The binder covered a patch of a DUF1794 domain-containing protein from the FCB group of bacteria, where strands and the loops beside them form a mixed surface. Aromatic and aliphatic side chains lie there among several glutamates, a few small polar residues and a lysine.

Target sequence: MKKLLIICILFPFALTGQNTVNADQWIPFNSFFGEWTGQGGGESGIGTYERSYQIILNGKFIEVRNKSTYPPSASNAKGEVHEDLGYISYDRALKKLRLRQFHIEGFVNEYFLDSISPDQKLMVFVTESIENIPSGWKAKETYRILSENELEETFELAEPGKEYAGYSKVLLKRVK

The starting design, a 67-residue minibinder: MNEEHKKLFEELEPEFLELVKGGESLFPDGMFKMMYKRALKDGVSAEEMEKELREFLEWVKEEMKYR

Folding the sequences together gives this model.
């Protein structure tokens, strides 16, 4: 009896409790979920980029999968493939969004959300720390939502005691 | 004209790229170039830029022993 009614109620509207999984801390990322491809450039050259965002572990985290491919060129004969796996979480005690990225090179970038625009279309993450890089290096990751199907990603690095310098900029278009 | 800077960068970058073995993704290939461009933007002397790049290169050499 109850199971048949529950099956009918599994439609999104019928499960009002589902909306609590989309608590306020995830709202800025509503347009991120899915898969993205793009082109851009950086200090490793012109490349292609893949991104995937999905909610995991019972709605507790956002999983971020990034891949960047720089084909062989005159200035980089072997090319480069970069991958990282990241997680967005909400630190309830500090009331702050965190992003942790685990890079194929062995770096671990531990970011906080430093600022978000009033329309929630521009988000800036800055590192609290980076593992396996010289002391004093910092990183900044900026996301600009251009539309439901377009996302801009900017990555910047700062040497110890220096201002941020651009490393890469990527325009992403939604695949799904 | 930043001719001395360019000459130093062109002498050092190949050593860095060989150490990080581009294509194996053991270290970001573009970091050396970023440091060079930052030094030019900041008006750093060629001598000071060389010191910064060589110090970073020595750090990378040690780090690559563990990768």
């Amino acid at each position: 009896m109850k199971k048949l009614l529950i099956i009918c109620i599994l439609f999104p509207f019928a499960l009002t409790g589902q909306n609590t999984v989309n608590a306020d801390q995830w709202i800025p990322f509503n347009s991120f979920f899915g898969e993205w491809t793009g082109q851009g450039g950086g200090e490793s050259g012109i490349g292609t980029y893949e991104r995937s965002y999905q909610i995991i572990l019972n709605g507790k985290f956002i999983e971020v999968r990034n891949k960047s491919t720089y084909p062989p060129s005159a200035s980089n004969a072997k090319g480069e493939v970069h991958e990282d796996l990241g997680y967005i979480s909400y630190d309830r005690a500090l009331k702050k969004l965190r992003l942790r990225q685990f890079h194929i090179e062995g770096f671990v970038n531990e970011y906080f959300l430093d600022s978000i625009s009033p329309d929630q279309k521009l988000m800036v993450f800055v590192t609290e720390s980076i593992e396996n890089i010289p002391s004093g290096w910092k990183a900044k990751e900026t996301y600009r939502i251009l539309s439901e199907n377009e996302l801009e990603e900017t990555f910047e690095l700062a040497e110890p005691g220096k201002e941020y310098a651009g490393y890469s900029k990527v325009l992403l278009k939604r695949v799904k | 004209m930043n001719e001395e800077h360019k000459k130093l960068f062109e002498e050092l970058e190949p050593e860095f790229l060989e150490l990080v073995k581009g294509g194996e993704s053991l270290f970001p290939d573009g970091m050396f170039k970023m440091m060079y461009k930052r030094a030019l933007k900041d008006g750093v002397s060629a001598e000071e830029m060389e010191k910064e790049l060589r110090e970073f290169l020595e750090w990378v050499k040690e780090e690559m022993k563990y990768r």

Every structure and every effect on binding described here was computed, and none was measured.

In the starting model, the binder's second helix did most of the touching. Its Phe27 and Pro28 rested on target Phe107, while Met31, Met34 and Met35 gathered around target Trp137. From the third helix, Phe56 and Trp59 met the target loop around Pro134. Each round was compared with the parent sequence, meaning the best design up to that point.

## Round 1: Asp29Gln

The predicted effect of Asp29Gln, in the binder's second helix, was positive. The aspartate had hydrogen-bonded to target Asn76, but it also pressed against Glu80, bringing negative charges together. Glutamine made no consistent target contact, so the benefit probably came from removing that repulsion. Binder Met31 also gained packing on target Ile133, while Gly30 lost its backbone hydrogen bonds to Ser44 and Tyr167, and Met34 left Glu159. Gln29 was carried forward.

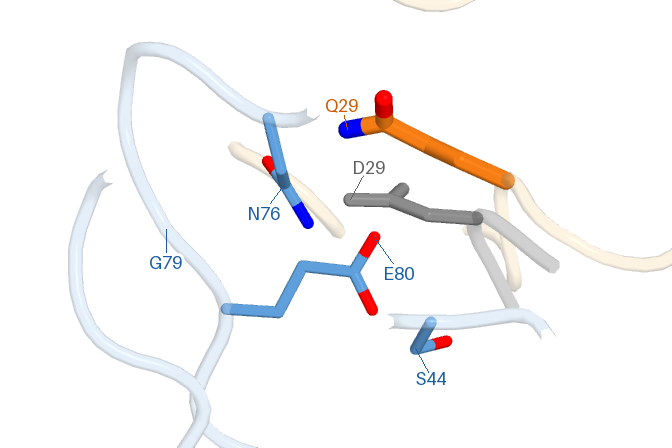
Asp29Gln near target Ser44, Asn76 and Glu80, with the old side chain in gray, the new one in orange and target residues in blue. Dashes in these pictures mark polar contacts in a single prediction; some don't hold up in repeat predictions, and the text doesn't count them.

## Round 2: Met31Leu and Arg38Leu

With Met31Leu and Arg38Leu together, the modelled interface deteriorated severely. In the second helix, Met31 had lain against target Ile133 and Trp137, and Arg38 had formed a salt bridge with Glu159 while resting on the like-charged Lys162. The variant could not be placed reliably on the target, leaving no new contacts to interpret. Leucine cannot form a salt bridge and has less reach than methionine, so either mutation could have been responsible. Both were dropped.

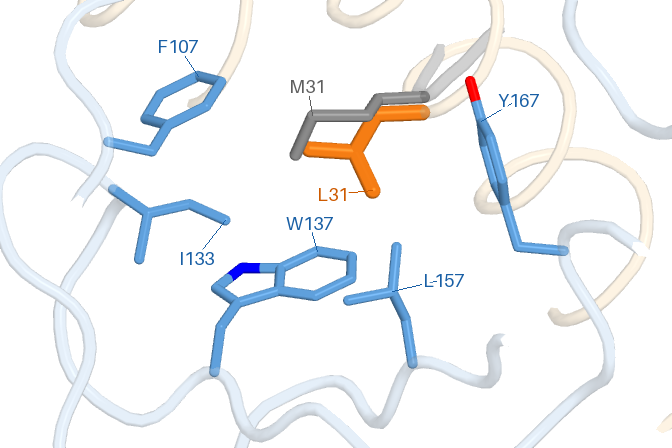
Met31Leu with target Phe107, Ile133, Trp137, Leu157 and Tyr167.

## Round 3: Met34Glu

Met34Glu was computed to be highly unfavorable. This second-helix methionine had packed against target Glu43, Leu157 and Tyr167, and with glutamate there the binder's position became uncertain. A carboxylate is costly to bury against nonpolar groups, and this one would also have faced Glu43, which plausibly explains the result. Methionine stayed.

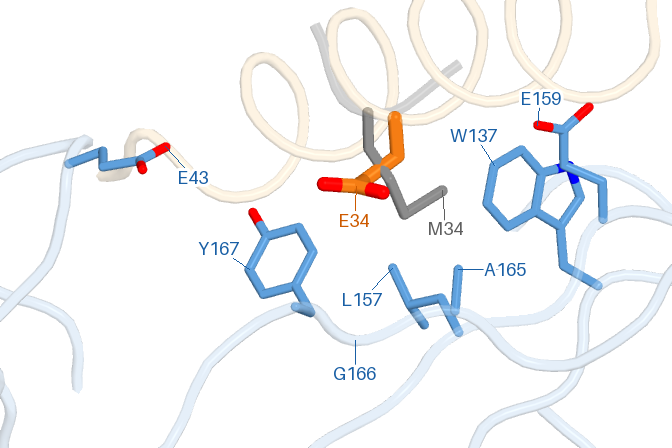
Met34Glu among target residues including Glu43, Trp137, Leu157 and Tyr167.

## Round 4: Met31Phe and Arg67Asn

Combining Met31Phe with Arg67Asn was predicted to diminish binding sharply. Phenylalanine kept the methionine's contacts with target Ile133 and Trp137 and extended to Phe107, Leu157 and Tyr167. At the binder's C-terminus, Arg67 had only grazed target Glu105, and asparagine had no lasting partner. Binder Gln29 gained a hydrogen bond to target Asn76, and binder Glu52 a salt bridge with Lys162.

These broader contacts did not explain the loss. A rigid ring may have fitted poorly where a flexible chain had been, but its effect could not be separated from that of removing the arginine. Neither mutation was kept.

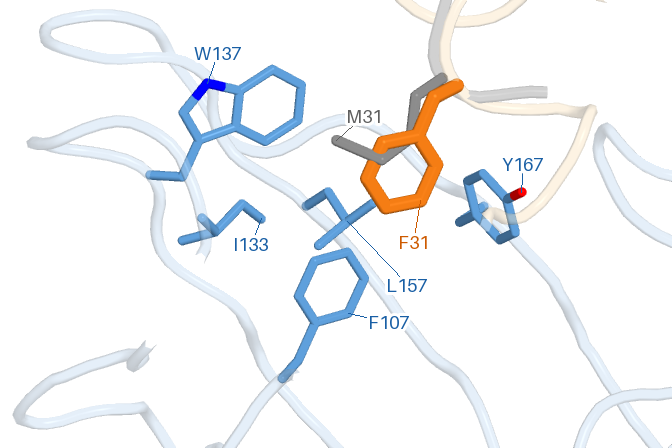
Met31Phe with target Phe107, Ile133, Trp137, Leu157 and Tyr167.

## Round 5: Lys37Arg

Lys37Arg left predicted binding essentially unchanged. The second-helix lysine had both packed on target Glu43 and formed a salt bridge with it, and arginine preserved the bridge without the packing. Either positive side chain appeared to serve, and the parent sequence kept its lysine.

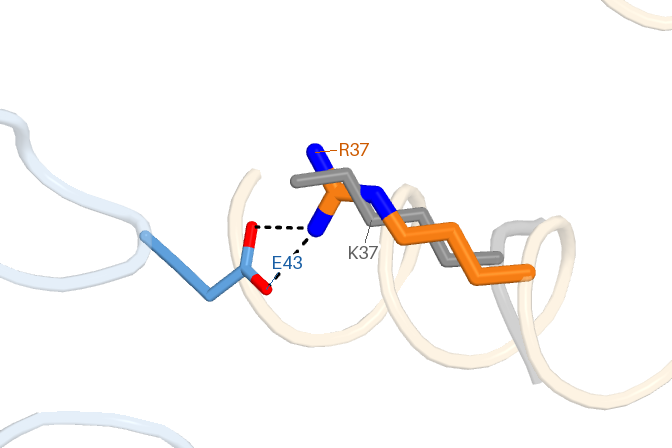
Lys37Arg beside target Glu43.

## Round 6: Asp42Val

For Asp42Val, the predicted effect was strongly negative. The aspartate, late in the second helix, had only brushed target Lys162, and valine made no regular contact. Elsewhere, binder Phe27 gained packing on target Glu105, Arg38 packed on Glu159, and Glu52 paired with Lys162. Nothing in these contacts accounted for so large a drop. Valine's poor fit in helices, or the loss of a negative charge near Lys162, may have contributed. The mutation was discarded.

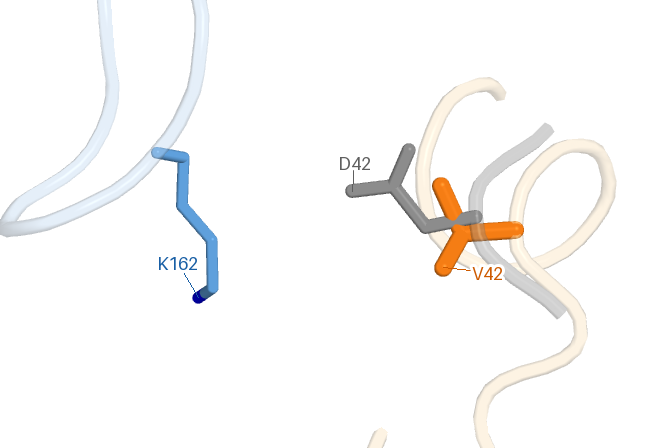
Asp42Val near target Lys162.

## Round 7: Glu24Tyr

The modelled interface improved with Glu24Tyr, in the loop leading into the second helix. Glutamate had found no stable partner, whereas tyrosine packed on target Glu80, Ile104 and Glu105. Its neighbor Ser25 gained a hydrogen bond to target Asn76 and a backbone one to Glu80, and Gln29 now bonded to the backbone of target Ser75. An uncharged side chain probably let this loop settle against an acidic area that had repelled glutamate. Tyr24 joined the parent sequence.

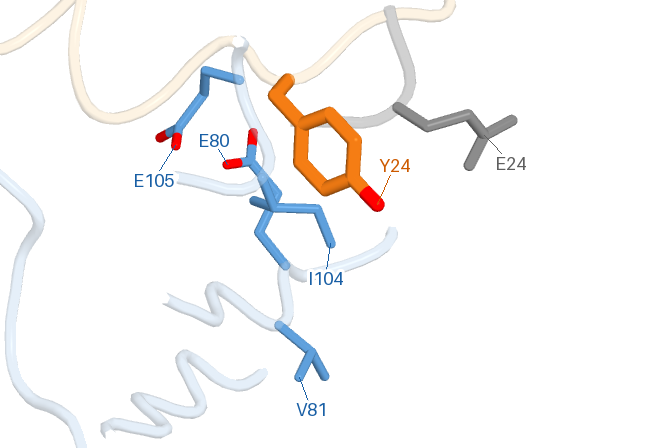
Glu24Tyr with target Glu80, Val81, Ile104 and Glu105, with the old binder laid onto the new pose.

## Round 8: Met34Leu

Met34Leu was computed to be unfavorable. Methionine had spanned target Glu43, Leu157, Ala165 and Tyr167, but leucine held on to only Ala165 and Tyr167. Binder Lys37 picked up packing on Glu43, and Leu26 lost it on target Asn76. Taken with the glutamate result, this suggested that the site needed a nonpolar chain with methionine's length and flexibility. Met34 was retained.

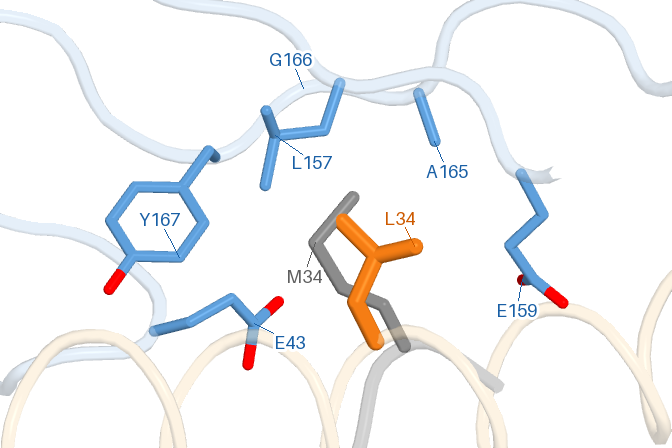
Met34Leu among target residues including Glu43, Leu157, Ala165 and Tyr167.

## Round 9: Trp59Leu and Arg67Asn

Predicted binding fell steeply when Trp59Leu was paired with Arg67Asn. In the third helix, tryptophan had covered target Phe107, Ile133 and Pro134, while leucine reached only Pro134. Arg67 had by now been packing on target Glu105 and hydrogen-bonding to its backbone, and asparagine hardly met that residue.

The binder's loop shifted too: Tyr24 left target Glu80 and Ile104, and Ser25 traded Asn76 for Glu105. Binder Phe56 gained contact with Trp137. Both mutations removed interactions, so the loss could not be assigned to either, and the parent sequence stood.

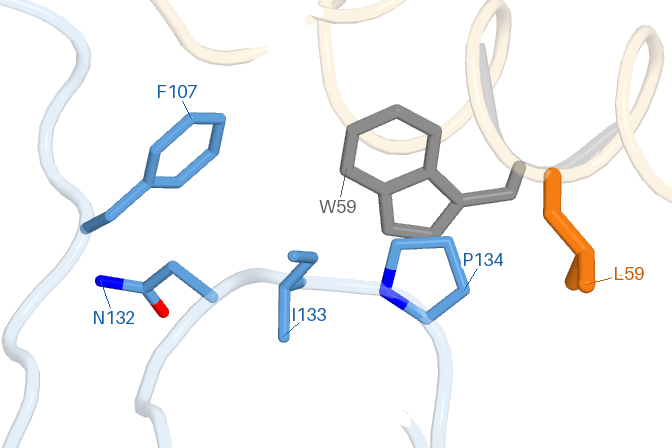
Trp59Leu with target Phe107, Asn132, Ile133 and Pro134.

## Round 10: Trp59Phe

Trp59Phe on its own was predicted to diminish binding greatly. Phenylalanine kept target Ile133 and Pro134 and added Asn132, but no longer reached Phe107. Once again binder Tyr24 came off Glu80 and Ile104, and Ser25 moved from Asn76 to Glu105, which Phe27 now touched as well. Since both smaller replacements lost Phe107 and came with the same loop shift, the full indole ring probably helped set how the binder sat. Tryptophan remained.

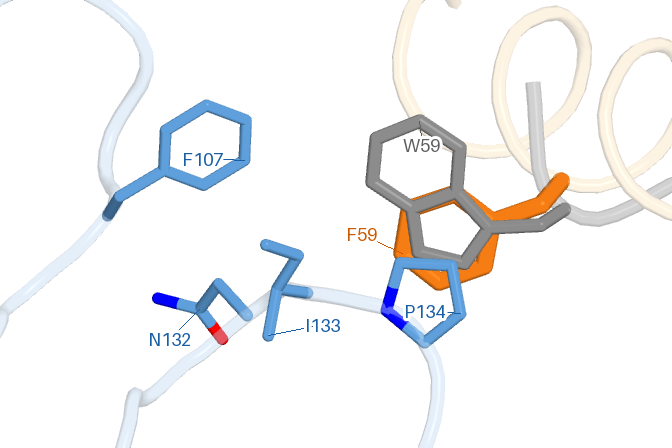
Trp59Phe with target Phe107, Asn132, Ile133 and Pro134.

## Round 11: Pro28Leu and Glu63Phe

Pro28Leu and Glu63Phe were together predicted to boost binding. Pro28, early in the second helix, no longer had a dependable target contact in the parent sequence, and leucine just reached Phe107. In the third helix, Glu63 had skimmed target Glu105, Phe107 and Asn132, whereas phenylalanine packed on Glu105 and Phe107. Binder Ser25 lost its hydrogen bond to Asn76.

The gain might have come from the new packing, from removing an acid near Glu105, or from freeing the backbone of proline's constraint. Both mutations were carried forward, with the credit undivided.

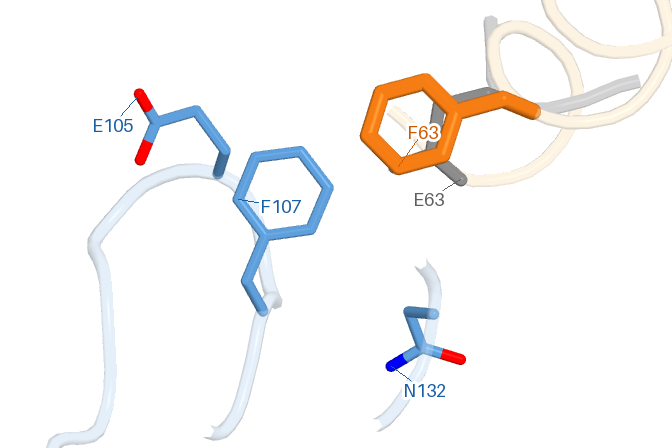
Glu63Phe with target Glu105, Phe107 and Asn132.

## Round 12: Tyr24Gln and Phe63Gln

Tyr24Gln with Phe63Gln had a roughly neutral predicted effect. Gln24 packed on target Glu80 and Ile104 as tyrosine had, and added a hydrogen bond to the backbone of Val81. Gln63 gave up the packing on Glu105 and Phe107, while binder Trp59 gained Asn132. Either neither ring was essential, or a gain at one position offset a loss at the other. The parent sequence was unchanged.

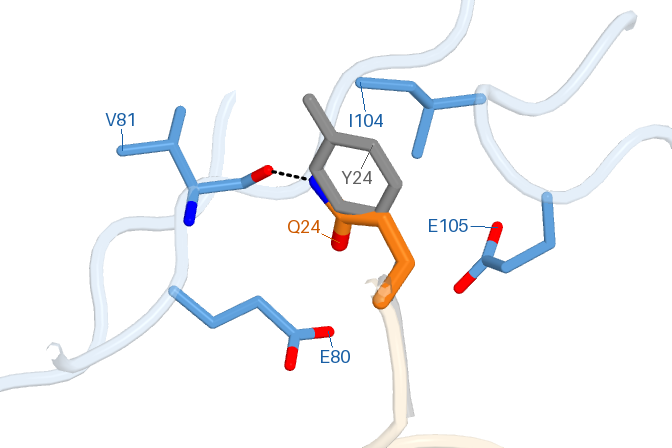
Tyr24Gln with target Glu80, Val81, Ile104 and Glu105.

## Round 13: Tyr24Phe

The modelled interface held steady with Tyr24Phe. Phenylalanine lay on the same target residues, Glu80 and Ile104, so the hydroxyl appeared dispensable. This fitted the idea that the loop position mainly needed an uncharged side chain able to pack there. Tyrosine was left in place.

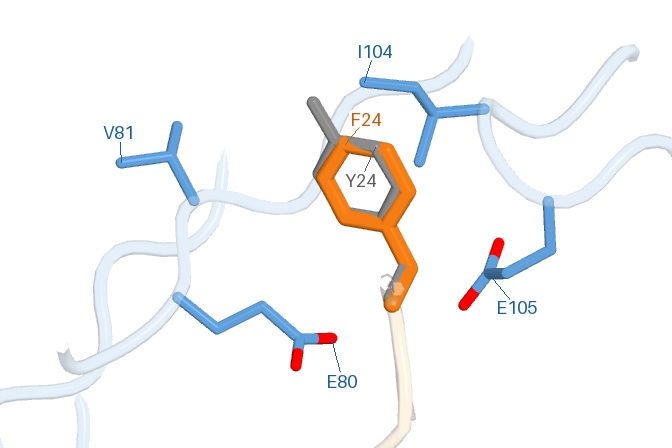
Tyr24Phe with target Glu80, Val81, Ile104 and Glu105.

## Round 14: Leu26Met

Leu26Met made little computed difference. At the start of the second helix, both residues packed on target Tyr70, Asn76 and Glu80 and made a backbone hydrogen bond to Glu80. With methionine, the backbone bond to target Ser44 gave way to packing on it. The site seemed to accept either nonpolar shape, and leucine was kept.

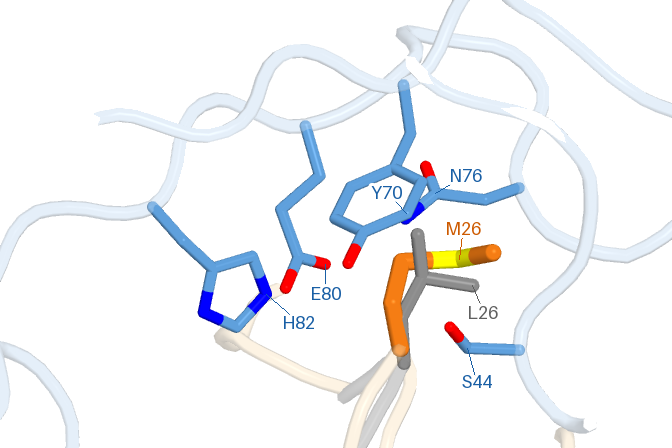
Leu26Met with target Ser44, Tyr70, Asn76, Glu80 and His82.

## Round 15: Phe63Asp

Phe63Asp was computed to be about neutral. Aspartate lost the ring's packing on target Glu105 and Phe107 and only lightly touched Asn132. Meanwhile binder Leu17 gained packing on target Ser75, Trp59 on Asn132 and Arg67 on Glu105, perhaps in compensation. That even an acid was tolerated here hinted that Pro28Leu had contributed in round 11, although it was never tried alone. Phe63 stayed.

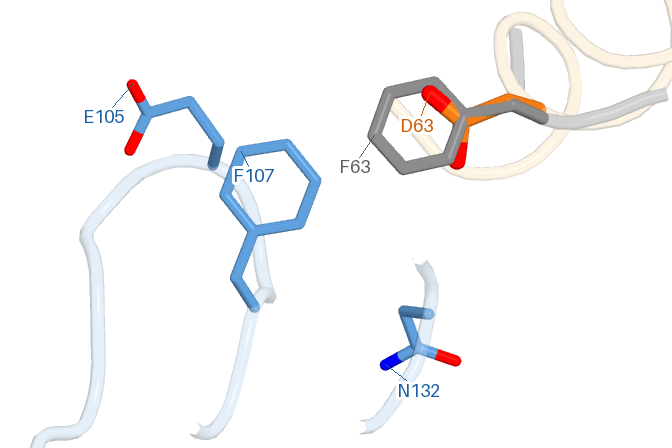
Phe63Asp with target Glu105, Phe107 and Asn132.

## The resulting design

The best design came from round 11 and carried Glu24Tyr, Pro28Leu, Asp29Gln and Glu63Phe. Its interface was modelled with confidence, and its predicted binding was far better than that of the starting design.

Final sequence: MNEEHKKLFEELEPEFLELVKGGYSLFLQGMFKMMYKRALKDGVSAEEMEKELREFLEWVKEFMKYR

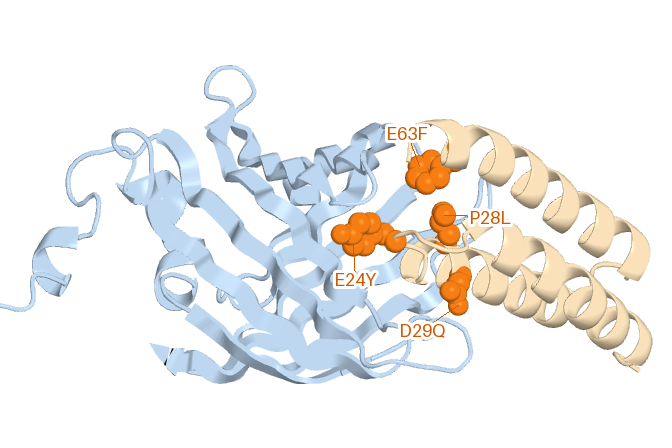
The whole final complex, with the target in pale blue, the binder in pale orange and the side chains that differ from the start as orange spheres.

## What this target wants

The predictions favored a nonpolar center with closely matched shapes. Binder position 34 did best with methionine reaching target Leu157, Ala165 and Tyr167, and position 59 with tryptophan over Ile133 and Pro134. Met31, against Ile133, Pro134 and Trp137, also looked worth keeping, though it was only replaced alongside other mutations. Phe27, Met35 and Phe56 completed this center but were never varied.

Around it, the models preferred uncharged residues at binder positions 24 and 29, near target Glu80. Tyrosine or phenylalanine served at 24, and possibly glutamine. Position 26 accepted leucine or methionine, and position 37 lysine or arginine opposite Glu43. Arg38 supplied a salt bridge to Glu159, of untested individual value. Leu28 and Phe63 were favored as a pair, but position 63 proved permissive.

The predictions argued against acids at binder positions 24, 29 and 34, a shorter branched chain at 34, a smaller side chain at 59 and, for unclear reasons, valine in place of Asp42.